# Shaping a minibinder against Cyclase

A tryptophan in a loop of the target, Cyclase, is the landmark of this binding site. An arginine, a serine and a proline follow it, and the rest of the site spreads across neighbouring strands and helices. The binder is a 78-residue helical minibinder.

Target sequence: MHSTLIVARMDPEASLDVARQFAAFDATEMPDRMGTRRRQLFAYRGLYFHLQDFDADNGGELIEEAKSDPRFVRISEDLKPFIQAYDPATWRSPADAMATRFYSWESST

Starting binder: SIYSKEEEKEIREIYDGASDEVKEGIDFAIEQYEKNKPKNYPVSNFIEFLKDYVKAESPPERLLAIFLFLIFALQGNQ

The structures and binding effects described here come from computation, and none is an experimental measurement. Each step applies one or two swaps to the parent sequence, meaning the best design so far. Swaps always refer to the binder, and target residues are identified as such.

## Helix 4 and the surface beneath it

Step 1. Binder L63 rests against target M34, I63, A66, K67 and F72, while binder L70 meets target S76. What does L63V/L70T do?

Prediction: The modelled interface deteriorates, and the parent sequence stays. T70 still meets target S76, but V63 keeps only target I63 and F72. The shorter reach of valine may contribute, although the two swaps cannot be separated.

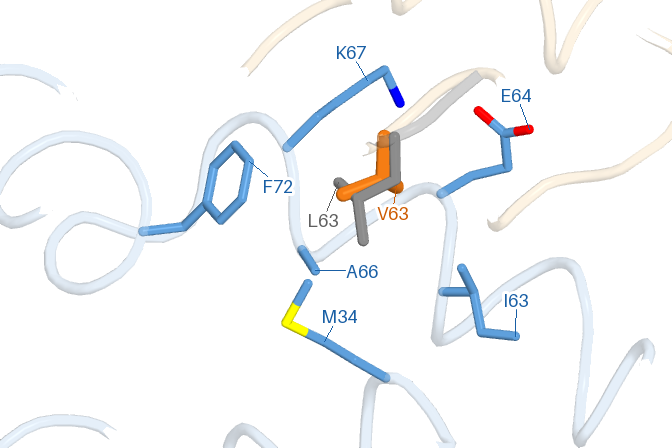
L63V beside target M34, I63, A66, K67 and F72, with the old side chain gray, the new one orange and target residues blue. Each close-up shows one of several predicted models, with close polar atoms joined by dashes; only those that persist from model to model count as bonds in the text.

Step 2. Binder I71 lies against target S76, L79 and K80. How does I71F fare?

Prediction: This design is predicted to bind more weakly and is dropped. F71 trades target K80 for I83, and contacts shift elsewhere, with binder F67 losing target I6. The rigid ring may disturb how the helix sits.

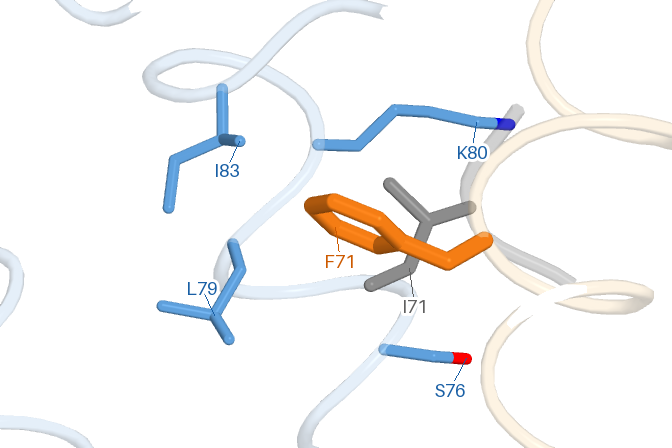
I71F with target S76, L79, K80 and I83.

Step 3. Binder A65 touches P94 of the target. What follows from A65F?

Prediction: The modelled interface improves, and A65F enters the parent sequence. F65 keeps target P94 and adds A95. Aromatic rings pack well against proline, so this one probably covers surface that a methyl group cannot reach.

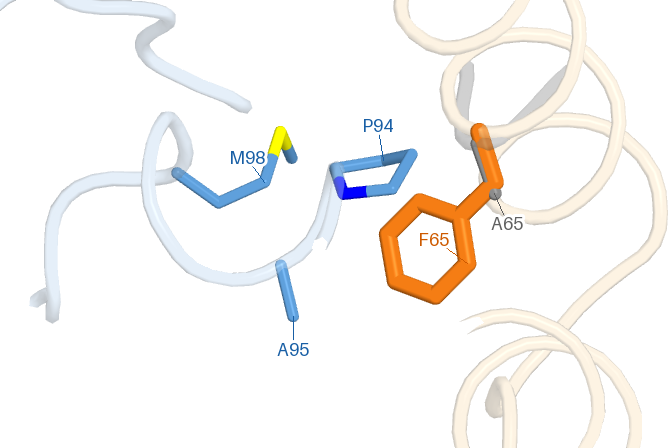
A65F with target P94, A95 and M98.

Step 4. Binder E61 has no stable contact with the target in the current parent sequence. What is the effect of E61M?

Prediction: Modelled binding is about the same, so the swap is left out. M61 reaches target T4 and M98, but binder F65 and F67 also change partners. Gains and losses may cancel.

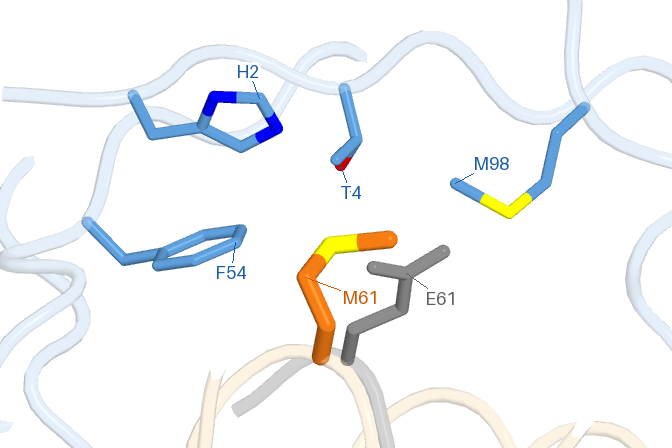
E61M with target H2, T4, F54 and M98.

Step 5. Binder L63 sits among target M34, I63, A66, K67 and F72. The binder's own F72 contacts target A8, I83, Q84, A85 and W91. What happens with L63A/F72L?

Prediction: The modelled interface holds level, and the parent sequence is retained. A63 only grazes the target, while L72 keeps every partner except target A8. New contacts elsewhere, such as binder I66 with target K67, may offset the lost packing.

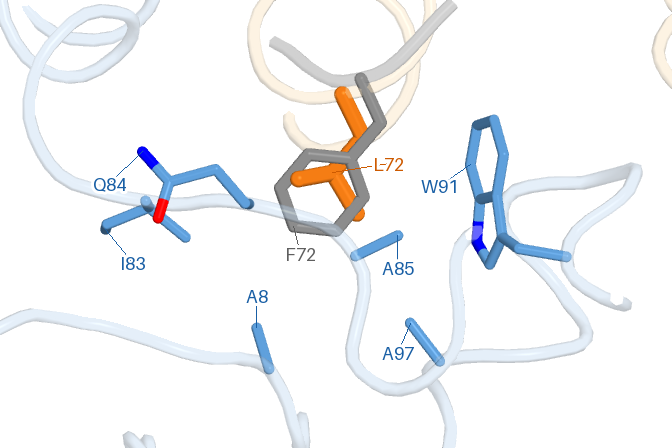
F72L with target A8, I83, Q84, A85 and W91.

## The tryptophan loop and the helix 2 flank

Step 6. Binder Y41, in a loop, leans on target W91 and R92 and hydrogen-bonds to the R92 backbone. Binder L63 still occupies the patch around target M34 and F72. How does Y41F/L63A compare?

Prediction: Weaker binding is predicted, and both swaps are discarded. F41 touches target W91 and P94 but lacks the hydroxyl for the hydrogen bond, and A63 again makes little contact. Either loss could matter, especially if F72L compensates for L63A in step 5.

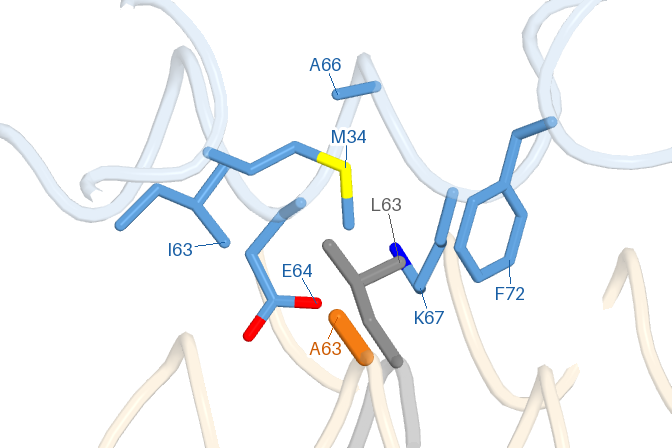
L63A with target M34, I63, A66, K67 and F72.

Step 7. Binder E24 on helix 2 brushes target K67. Binder E48 on helix 3 forms a salt bridge with target R92, touches S93 and lies near the like-charged D96. What does E24D/E48A bring?

Prediction: Computed binding hardly changes, and neither swap is kept. D24 forms a salt bridge with target K67, while A48 gives up both an attraction and a repulsion. These electrostatic changes plausibly balance.

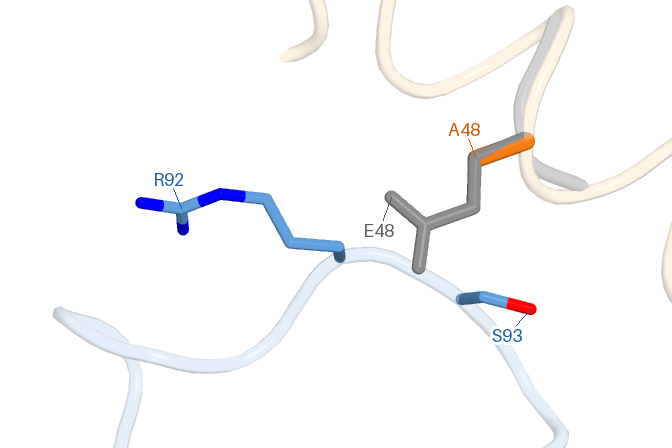
E48A with target R92 and S93.

Step 8. Binder V22, on helix 2, makes no lasting target contact. What comes of V22I?

Prediction: The modelled interface is essentially unchanged, and valine stays. I22 also finds no partner, so its extra carbon presumably has little bearing on the interface.

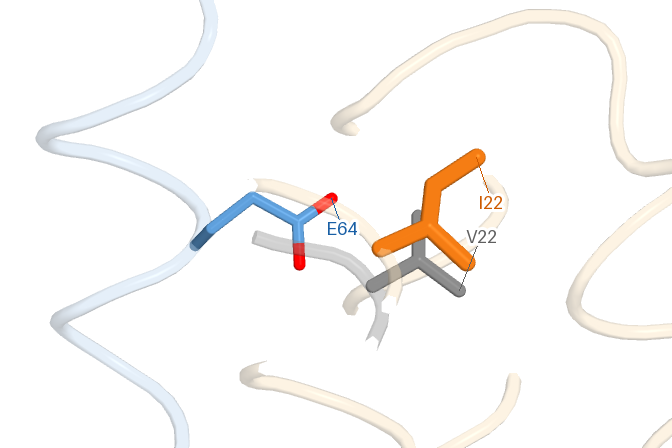
V22I with target E64.

## The ends of helix 4 and the adjoining loop

Step 9. Near the start of helix 4, binder P60 meets target F54 and I63. At the other end, binder F72 contacts target A8, I83, Q84, A85 and W91. What is the result of P60Q/F72L?

Prediction: The design is predicted to bind more tightly and becomes the parent sequence. Q60 adds target H2, L72 loses target A8, and binder Y53 gains a hydrogen bond to target E64. Binder L64 and I66 gain packing too, suggesting a better-seated helix, but neither swap can claim the credit alone.

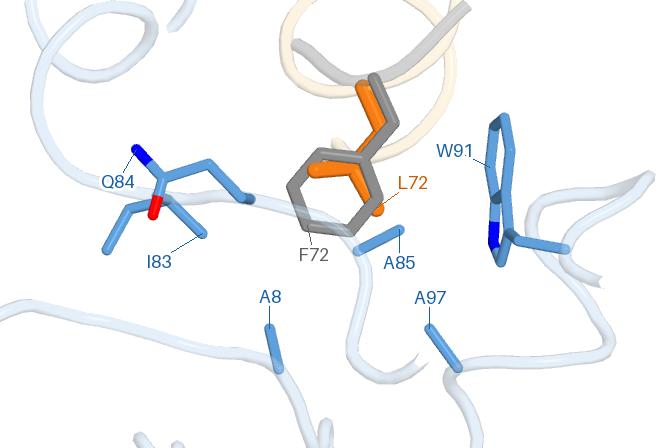
F72L with target A8, I83, Q84, A85 and W91.

Step 10. Binder G76, in the loop after helix 4, has no consistent target partner. How does G76P turn out?

Prediction: Expected binding stays much as it was, and the swap is set aside. Proline restricts the backbone, but P76 makes no stable contact either, which may explain the lack of effect.

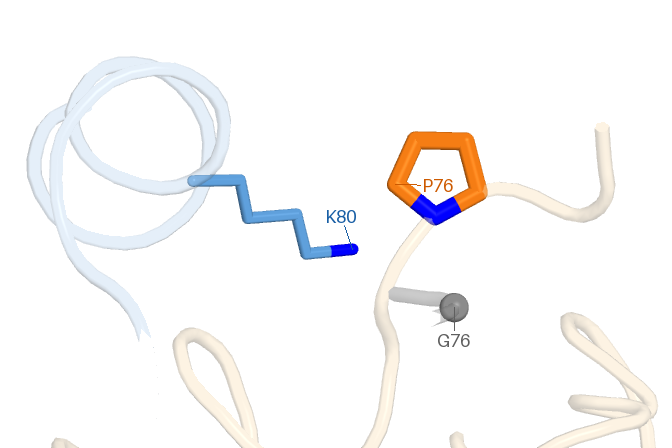
G76P near target K80, with the old binder laid onto the new pose.

Step 11. Neither E61 nor G76 of the binder steadily engages the target. What happens with E61M/G76P?

Prediction: The modelled interface improves, and both swaps are carried forward. M61 lies against target M98, which binder L64 releases, and P76 skims target K80. Since G76P alone is neutral on the same parent sequence, the hydrophobic methionine probably helps. Yet E61M is neutral in step 4, so its benefit seems to depend on P76, the step 9 swaps, or both.

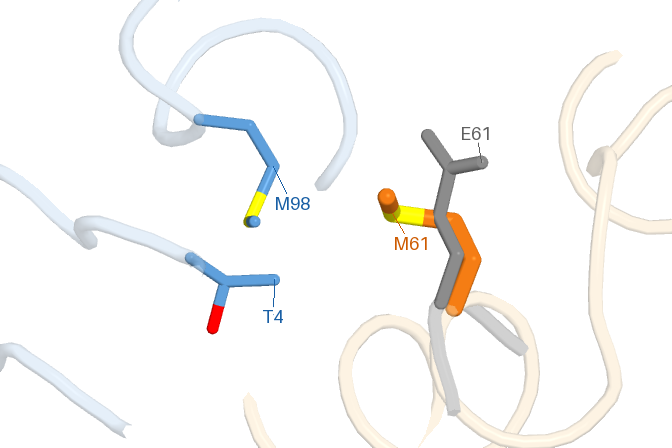
E61M with target T4 and M98.

## Around target K80 and R92

Step 12. Binder F49 on helix 3 covers target P94, and binder Q75 hydrogen-bonds to the backbone of target K80. Where does F49Y/Q75D lead?

Prediction: The pair is predicted to bind more weakly and is rejected. Y49 still covers target P94, but D75 loses the hydrogen bond. Unlike glutamine, charged aspartate has no side-chain donor for a backbone carbonyl. That is a plausible cause, though Y49 may contribute.

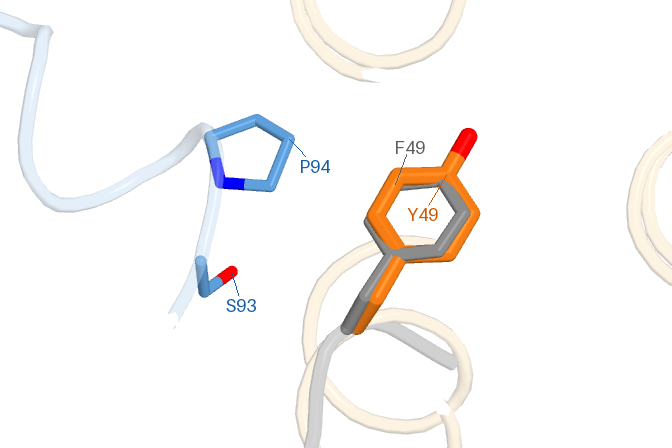
F49Y with target S93 and P94.

Step 13. Binder I71 now contacts target S76, L79 and I83, and the backbone of binder L74 hydrogen-bonds to target K80. What does I71S/L74E do?

Prediction: Modelled binding remains comparable, and the parent sequence stands. Both new residues touch the target only lightly, while binder L70 gains target V73. The contacts do not explain why the losses cost so little.

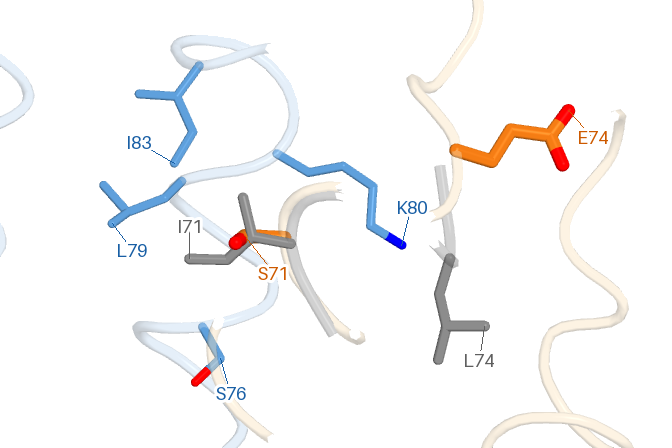
I71S/L74E with target S76, L79, K80 and I83.

Step 14. Binder N45 on helix 3 lies along target R92 and hydrogen-bonds to it, while binder A73 touches target W91. How does N45I/A73G fare?

Prediction: The modelled interface deteriorates, so neither swap stays. I45 touches target R92 without the hydrogen bond, and G73 scarcely reaches target W91. Binder Y41 also loses its hold on target R92. A looser grip on this loop is the likely reason, and glycine may also destabilize the end of helix 4.

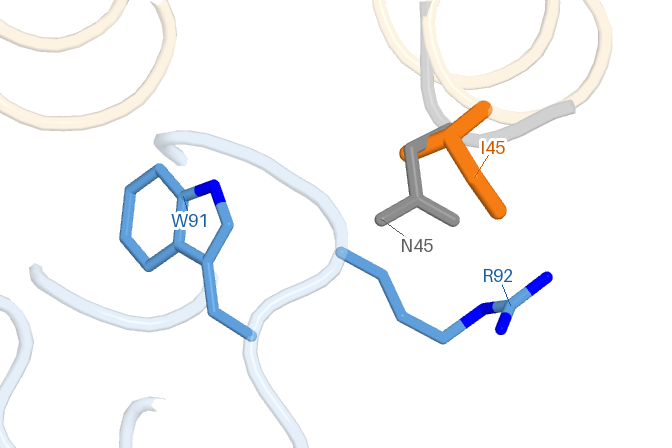
N45I with target W91 and R92.

## Across the target's helices

Step 15. On helix 2, binder E24 grazes target K67, and binder F28 spans target K67, S68 and V73. What follows from E24N/F28M?

Prediction: There is little change in computed binding, and the pair is not adopted. N24 remains marginal, and M28 keeps only target K67. This flank apparently does not depend on an aromatic ring.

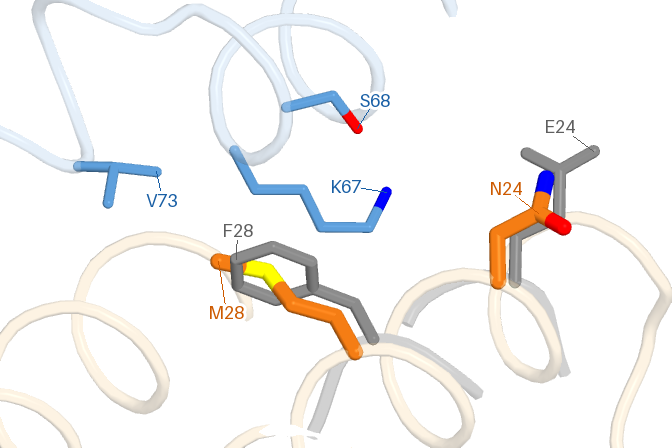
E24N/F28M with target K67, S68 and V73.

Step 16. Binder S44 on helix 3 just reaches target R92, and binder I71 rests on target S76, L79 and I83. What is the effect of S44A/I71L?

Prediction: The design is expected to bind more weakly and is discarded. L71 trades target S76 for K80, A44 has no stable contact, and binder N45 loses its hydrogen bond to target R92. Either leucine's different branching or the disturbed polar network could be responsible.

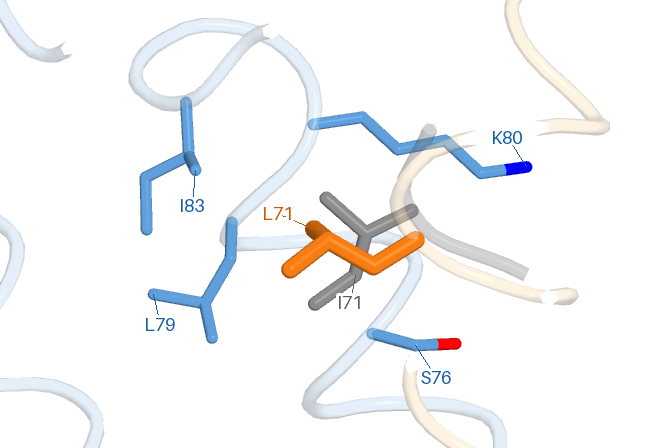
I71L with target S76, L79, K80 and I83.

Step 17. Binder E24 lightly touches target K67, while binder D52 on helix 3 hydrogen-bonds to target S93 and contacts A95. How does E24K/D52E compare?

Prediction: The modelled interface is no better or worse, and the parent sequence stays. K24 has no steady partner, and E52 keeps the hydrogen bond while losing target A95. Position 24 seems tolerant of either charge, and either acid can apparently serve at 52.

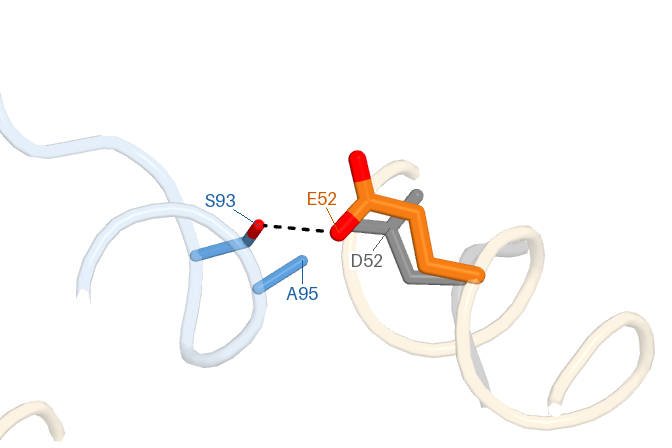
D52E with target S93 and A95.

Step 18. Binder I66, midway along helix 4, meets target F72. What comes of I66L?

Prediction: Predicted binding holds steady, and isoleucine remains. L66 adds target K67, which also forms a salt bridge with binder E24, but binder F28 and L64 lose some packing. Contacts seem to be redistributed without net gain.

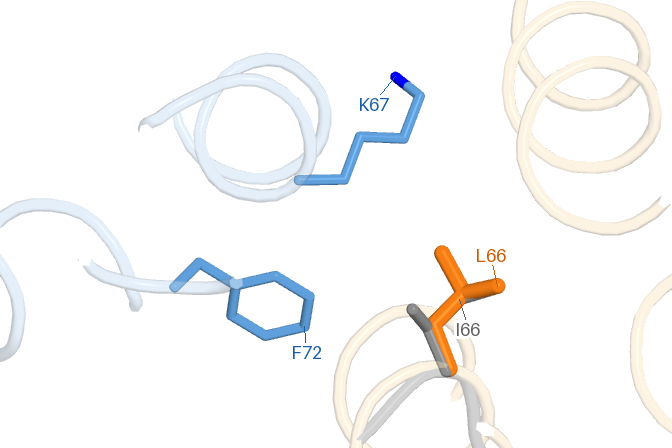
I66L with target K67 and F72.

Step 19. Binder Q60 now rests on target F54, and binder L70 on target S76. What happens with Q60L/L70F?

Prediction: The modelled interface stays about level, and the swaps are left out. L60 keeps target F54 and F70 adds target V73, while binder I66 loses target F72. Extra hydrophobicity here appears to offer little.

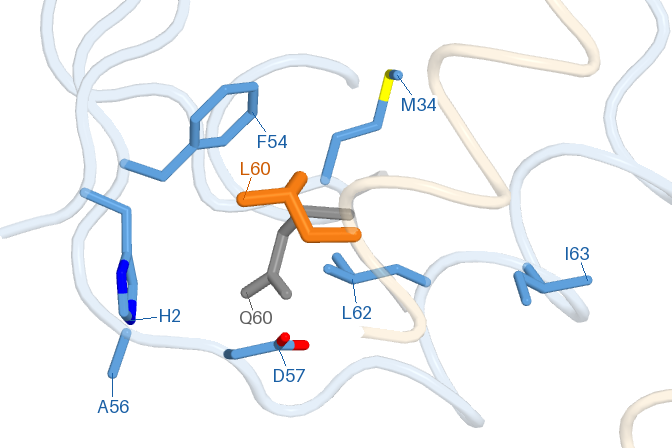
Q60L with target H2, M34, F54 and I63.

## The whole interface

The best design comes from step 11 and carries P60Q/E61M/A65F/F72L/G76P. It is predicted to bind far more tightly than the starting binder, and its interface is modelled with confidence.

Final binder: SIYSKEEEKEIREIYDGASDEVKEGIDFAIEQYEKNKPKNYPVSNFIEFLKDYVKAESPQMRLLFIFLFLILALQPNQ

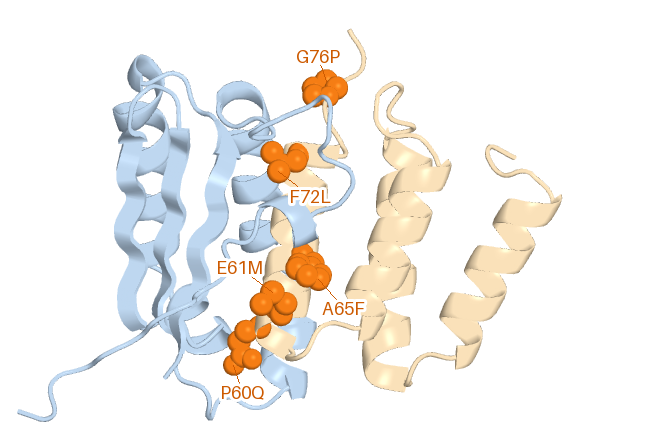
The final complex, with the target pale blue, the binder pale orange and side chains that differ from the start as orange spheres.

The predictions favor a largely hydrophobic helix 4, with binder L63, L64, F67 and L68 lying against the target's strands and helices. The clearest single gain is an aromatic ring at binder position 65, over target P94 and A95. Binder Q60 with L72, and M61 with P76, are favored as pairs.

Around the tryptophan loop, the predictions favor keeping polar partners: binder Y41 and N45 for target R92, and an acid at binder position 52 for target S93. Binder A73 against target W91 and binder Q75 on the target K80 backbone also look worth preserving. Binder positions 22, 24 and 28 appear more permissive.

The clearest swap to avoid is I71F, although serine there is tolerated alongside L74E. Shortening binder L63, placing glycine at 73, or removing the hydrogen-bonding groups at 41, 45 or 75 also calls for caution, bearing in mind that the predicted losses at those positions all come from paired swaps.